Tuning a nanobody against the small subunit of exodeoxyribonuclease 7

The target was the exodeoxyribonuclease 7 small subunit from Actinomycetes: MTNAGTDDANADVREFGYERARDELVNVVKMLEQGGLDLDDSLQLWERGEALAQRCEEHLAGARERVEQALSLTDDEDEDDEYEDEDED

The starting nanobody was: QVQLQESGGGLVQPGGSLRLSCAASGLISSSNAMSWYRQAPGKERELVATTFYGSPLTQYADSVKGRFTISRDNAKNTVSLQMNSLKPEDTAVYYCNLNEVEGGEAYEYWGQGTQVTVSS

Backbone model:
Amino acid sequence: MTNAGTDDANADVREFGYERARDELVNVVKMLEQGGLDLDDSLQLWERGEALAQRCEEHLAGARERVEQALSLTDDEDEDDEYEDEDED
Amino acid sequence: QVQLQESGGGLVQPGGSLRLSCAASGLISSSNAMSWYRQAPGKERELVATTFYGSPLTQYADSVKGRFTISRDNAKNTVSLQMNSLKPEDTAVYYCNLNEVEGGEAYEYWGQGTQVTVSS
Repeated sequence: MTNAGTDDANADVREFGYERARDELVNVVKMLEQGGLDLDDSLQLWERGEALAQRCEEHLAGARERVEQALSLTDDEDEDDEYEDEDED
Repeated sequence: QVQLQESGGGLVQPGGSLRLSCAASGLISSSNAMSWYRQAPGKERELVATTFYGSPLTQYADSVKGRFTISRDNAKNTVSLQMNSLKPEDTAVYYCNLNEVEGGEAYEYWGQGTQVTVSS
């Protein structure tokens, strides 16, 4: 085992993109839901889930900011009109 | 679509050892957990061990801690269960299980099972 310091096990989460962090979080939650874990194992898994959830939130905050910037740049009537006329002649 | 194929089961005497293997075909997502479950006659299926891709965590049922070791080889898409100091109560059908997440959705797959019998 190469973990003389186990902080590397969750430090890698800082490098995860959104999709990887989300998908690993879903796995972690599913394994916690399965049960059968002792307290120490459950705590370790929960701590990884916390790190993954925080990483996801970081990405979502960044994406929200970029969407708000894009909407600000297109704020002056770039939306489609809400109705259309059919020409019934 | 993922298929799981177990191997390595058999008949062994108490105190003996076996190594189970599970080969996954079509494994694509790096966000997955592979587990071994077992079901003895007349009993509910129970978790034996779990390993995660992307984490050093391994998890074991209390009844097998210290005797069983789960490991995986990502290059071969296989997970193994080394079973030492086997007891008659370890007799069961052992099932490989894969939980993978793709696009935020979880998918679960089971192998057909392999029989382990511990008897003298």

Every structure and binding outcome here was computed, and none was measured. Residues are numbered sequentially along each chain, without an antibody numbering scheme.

The site was mostly helical. Target D23, V26, N27 and K30 faced the nanobody's CDR1 and CDR3 loops, while the hydrophobic target residues M31, L37 and L45 met CDR2. The nanobody framework also took part, with its K65 forming salt bridges to target D38 and D41. Each round changed the working design, meaning the best one so far.

Round 1 tried S31R in CDR1, and predicted binding was weaker. The serine had rested against target D23 while its backbone hydrogen-bonded to target N27. Arginine can pair with aspartate, but this variant could not be placed reliably on the target, so the cause of the loss was unclear.

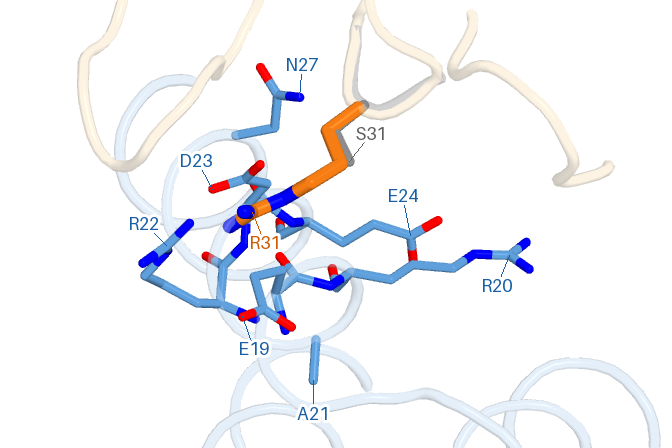
S31R overlaid on the earlier pose near target R20, D23 and N27, with the old side chain gray, the new one orange and target residues blue. Only one of the repeated predictions is pictured each time, with dashes for its possible hydrogen bonds; the text follows the consensus of the predictions, so the two can differ.

Round 2 made V101I in CDR3, and predicted affinity decreased. The valine had nestled against target D23, V26 and N27. Isoleucine is only one carbon larger, yet it left no dependable model of the complex, suggesting little spare room there.

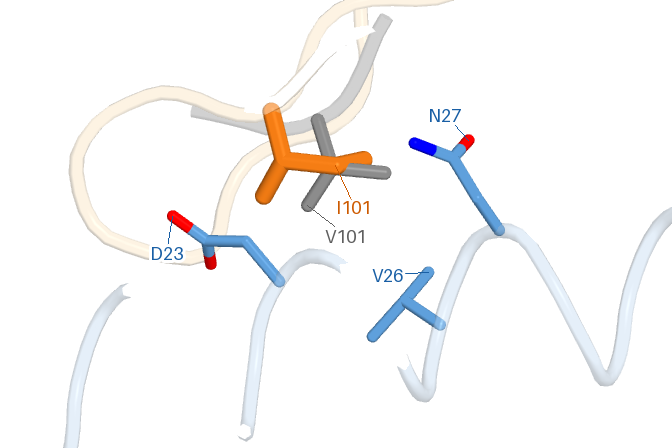
V101I beside target D23, V26 and N27.

Round 3 combined S31D and N32H in CDR1 with G103F in CDR3, which weakened predicted binding. Binder N32 had only grazed target N27, as G103 had target R22 and D23. An aspartate at position 31 might repel target D23, but the new arrangement was uncertain and no single substitution could be blamed.

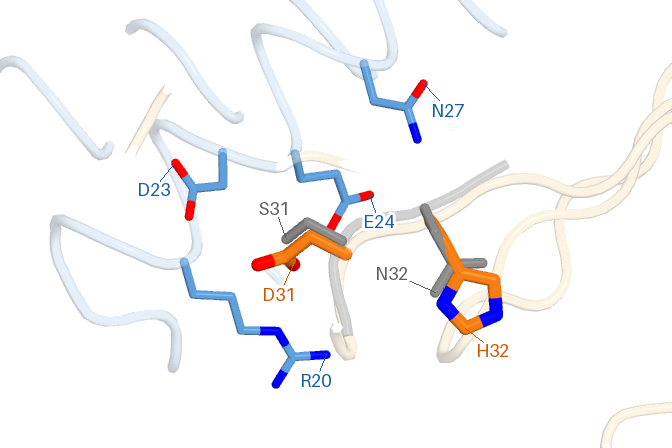
S31D and N32H near target R20, D23, E24 and N27.

In round 4, P56N in CDR2 left predicted affinity about the same. The proline had leaned on target A9, whereas asparagine found no consistent partner, and binder V101 lost its contact with target N27. Neither contact seemed to matter much. The starting sequence remained the working design.

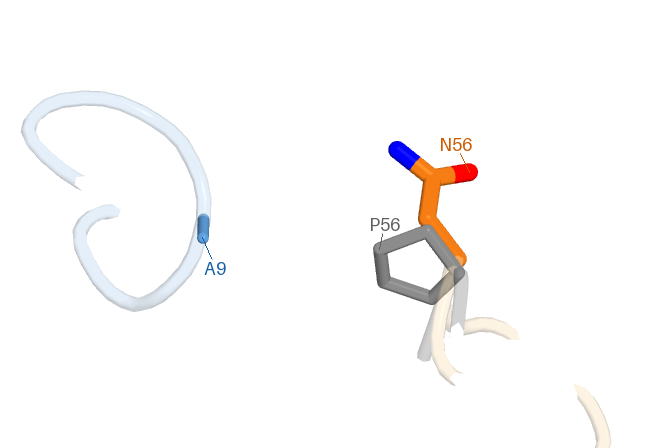
P56N with target A9.

Round 5 paired T50V in CDR2 with A106E in CDR3, and predicted binding became much stronger. Threonine had only brushed target M31, while valine, similar in shape but nonpolar, packed against it. Alanine had scarcely reached target V26 and K30, whereas the longer glutamate lay along V26 and formed a salt bridge with K30. In the framework, binder Y60 gained a backbone hydrogen bond with target D38, and binder Y37 lost its hydrogen bond to target Q34. Both substitutions made chemical sense, though this round could not separate them, and both were carried forward.

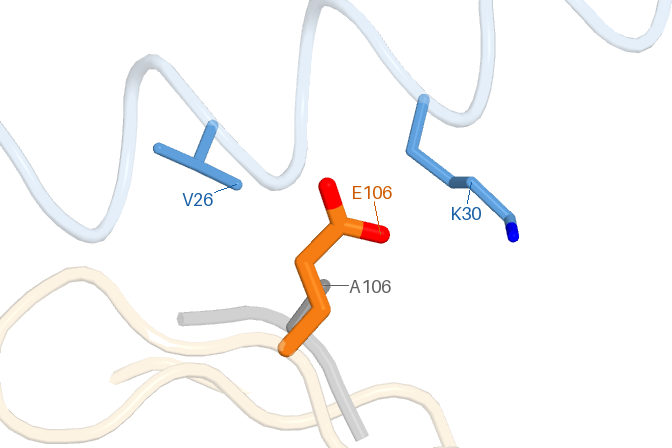
A106E beside target V26 and K30.

With G103V in round 6, predicted affinity decreased. In the working design this CDR3 glycine hydrogen-bonded through its backbone to target D23, and valine did too, so the contacts did not explain the result. The loop may prefer a bend that glycine adopts more easily.

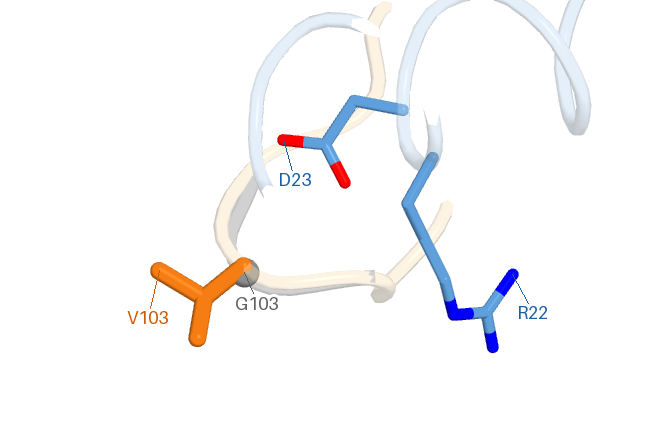
G103V next to target R22 and D23.

Round 7 introduced V101L and E108Y in CDR3, and predicted binding was much weaker. Binder V101 had sat against target D23 and V26, and E108 had formed a salt bridge with target K30. No reliable complex emerged. Crowding at position 101 would agree with round 2, though the change at 108 may have contributed.

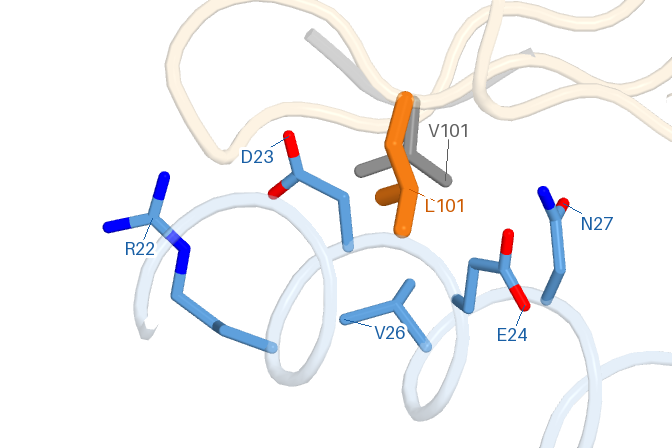
V101L overlaid on the earlier pose near target D23, V26 and N27.

Round 8 brought together V50T, V101F and G103Y, and predicted affinity fell sharply. The binder regained a polar group at the position facing target M31, and aromatic rings replaced small residues beside target D23 and V26. The rings may have been too bulky, but the model was too uncertain to show it.

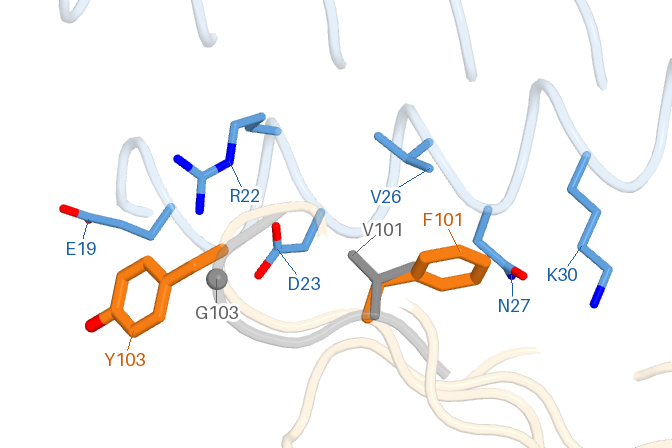
V101F and G103Y among target R22, D23, V26 and N27.

Round 9 tested S55Q in CDR2 with G103Q and gave far weaker predicted binding. Binder S55 had been just within reach of target R48, and G103 had bonded to target D23 through its backbone. The variant had no convincing placement. Losing the flexible glycine was again a possible cause, although S55Q could not be ruled out.

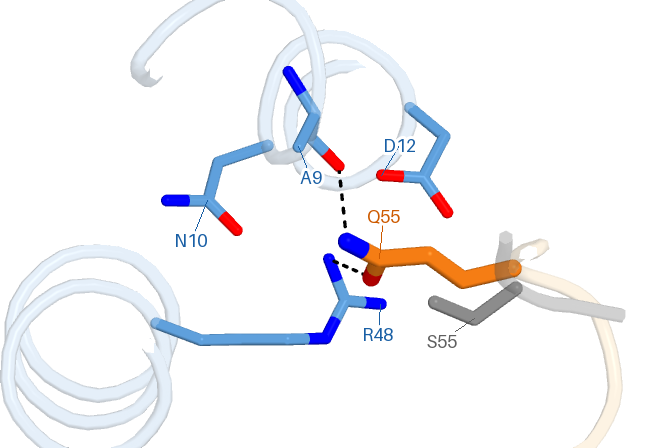
S55Q near target A9, D12 and R48.

Round 10 made V50T, E102Y and E106A, and predicted affinity decreased. Threonine still packed against target M31, and tyrosine at CDR3 position 102 only skimmed target D23, as glutamate had. Alanine, however, gave up the salt bridge to target K30 and most of the contact with V26, a plausible source of the loss. Other contacts shifted too: binder Y37 regained its bond to target Q34, while binder S31 and Y60 lost their backbone bonds to target N27 and D38, respectively.

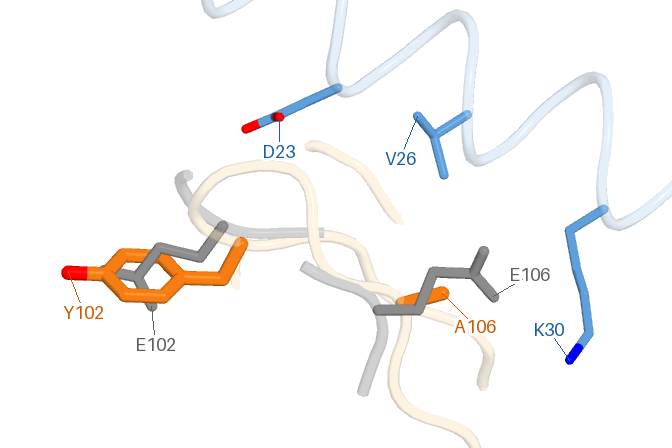
E106A and E102Y with target D23, V26 and K30.

After V50I, F52G and E108A in round 11, predicted binding was much weaker. Binder F52 in CDR2 had spread its ring across target N27, M31 and L45, with V50 also on M31 and E108 paired with target K30. Glycine would probably leave that largely hydrophobic patch uncovered, but with three changes and no trustworthy structure, this remained an inference.

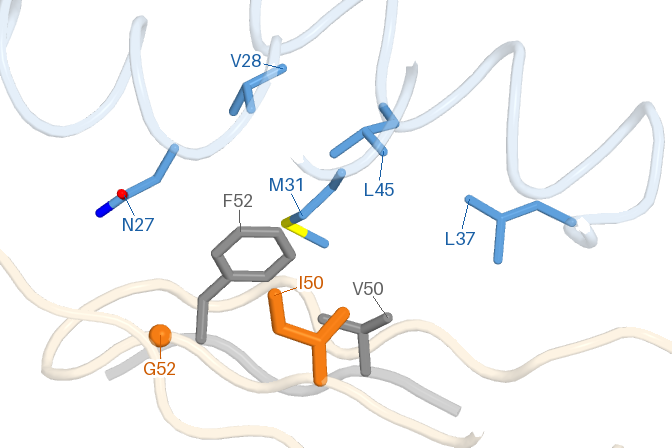
F52G and V50I near target N27, M31 and L45.

Round 12 combined V50T with V101I, and predicted affinity dropped steeply. The binder's V50 had touched target M31, and its V101 had touched target D23 and V26. As in round 2, the variant could not be positioned with confidence, again suggesting a tight fit at position 101.

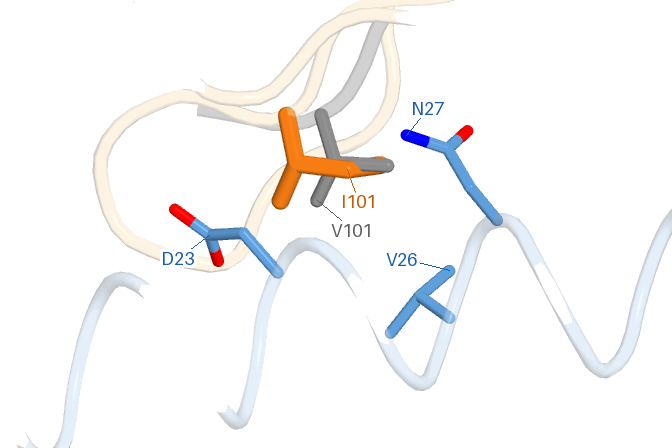
V101I with target D23, V26 and N27.

Round 13 tried Q59V in CDR2, and predicted binding was stronger. Glutamine had rested on target L37 and D41. Valine kept those contacts and added target L45, so a compact nonpolar side chain appeared to suit the neighboring leucines. Binder L47 also gained contact with target Q34, and binder D62 formed a backbone hydrogen bond with target G36. Binder N99 traded its packing against target M31 for a hydrogen bond to N27. Q59V joined the working design.

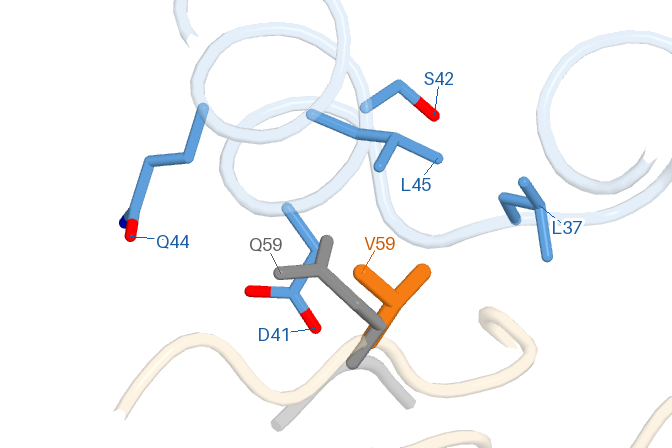
Q59V among target L37, D41 and L45.

Round 14 made N32Q and A33I in CDR1 along with S55T, and predicted affinity decreased greatly. The original binder residues had made only light contact: N32 with target N27, A33 with N27 and M31, and S55 with A9 and R48. Each replacement was larger, so light contact may not have meant free space, though no reliable structure was available to confirm this.

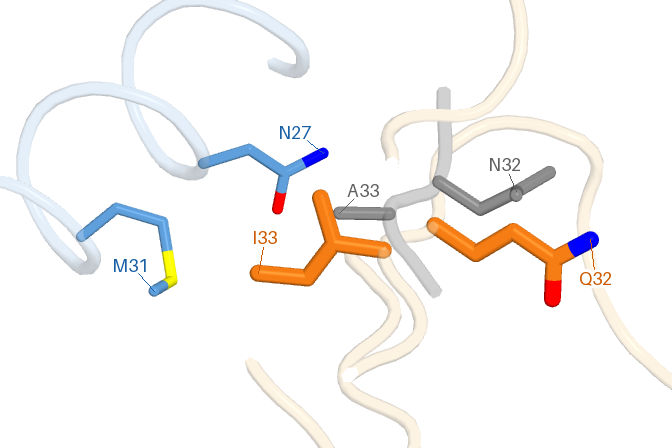
A33I and N32Q beside target N27 and M31.

Round 15 combined S31R, P56G and E108P, and predicted affinity increased. Arginine kept the serine's packing against target D23 and its backbone bond to N27, while adding a salt bridge to D23 and contact with target R20. Glycine at 56 lost a faint touch on target A9, and proline at 108 gave up the salt bridge to target K30. Elsewhere, binder A33 settled against target N27 and binder S55 against target R48, while binder N99 lost its hydrogen bond to target K30.

S31R alone had weakened predicted binding in round 1, so its effect probably depended on context. Earlier substitutions may have steadied the complex, or the accompanying ones may have reshaped the loops. All three were kept, with none individually credited.

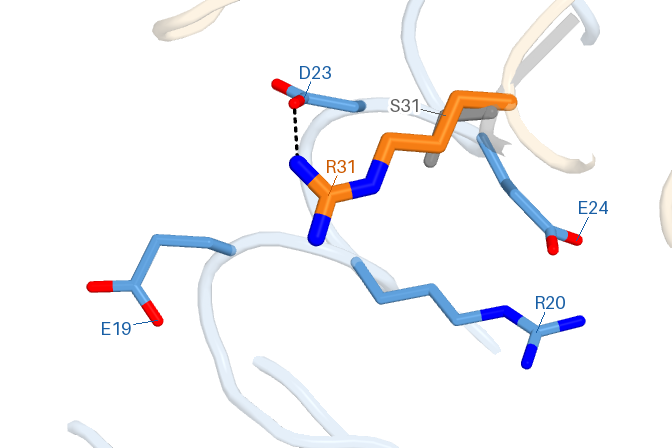
S31R near target E19, R20, D23 and E24.

Round 16 tested V50T with E102Y, and predicted binding was essentially unchanged, so the working design stayed as it was. Threonine packed against target M31 as valine had, and position 102 still hardly met target D23. Binder Y37 recovered its hydrogen bond to target Q34, while binder R31, L47 and S55 lost contacts. The same pair had lowered predicted affinity in round 10 when E106A came with it. That points to E106 as the more important change from round 5, although the backgrounds differed.

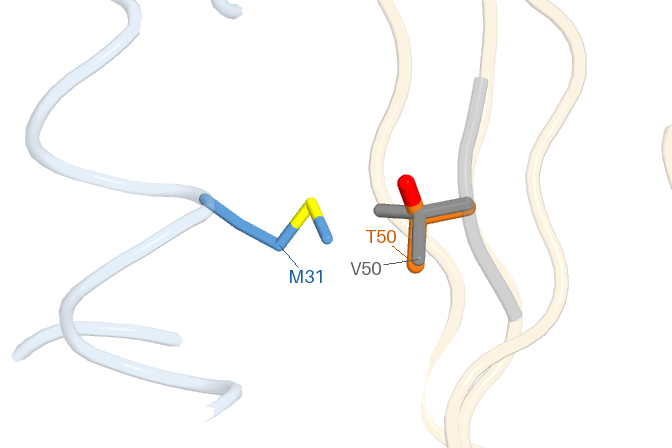
V50T beside target M31.

The best design came from round 15 and carried S31R, T50V, P56G, Q59V, A106E and E108P, with much stronger predicted binding than the start: QVQLQESGGGLVQPGGSLRLSCAASGLISSRNAMSWYRQAPGKERELVAVTFYGSGLTVYADSVKGRFTISRDNAKNTVSLQMNSLKPEDTAVYYCNLNEVEGGEEYPYWGQGTQVTVSS

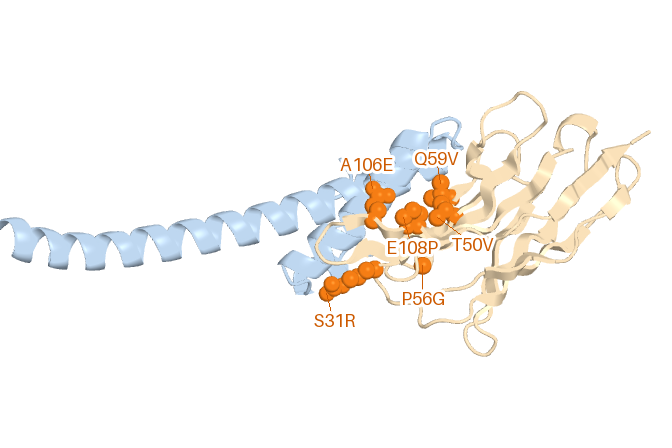
The final complex, with the target pale blue, the binder pale orange and side chains that differ from the start as orange spheres.

For this target, the predictions favored a nonpolar center with matching charges around it. In the center, binder F52, V50, L57 and V59 covered the patch formed by target M31, L37 and L45. Valine at 59 was the only substitution to raise predicted affinity on its own, while position 50 appeared to accept valine or threonine. Around the center, the favored design placed an acidic residue at 106 against target K30 and basic residues at 31 and 65 against target D23, D38 and D41, though R31 was favored only alongside other changes. Binder N99 supplied polar contacts to target N27, and the contacts at binder positions 56 and 108 seemed dispensable.

The predictions also favored small side chains where CDR3 met the target helix, since every variant that enlarged binder V101 or replaced G103 had weaker predicted binding. Removing the ring at 52 and adding bulk at 32, 33 or 55 also looked worth avoiding, although those changes were only tried in combination.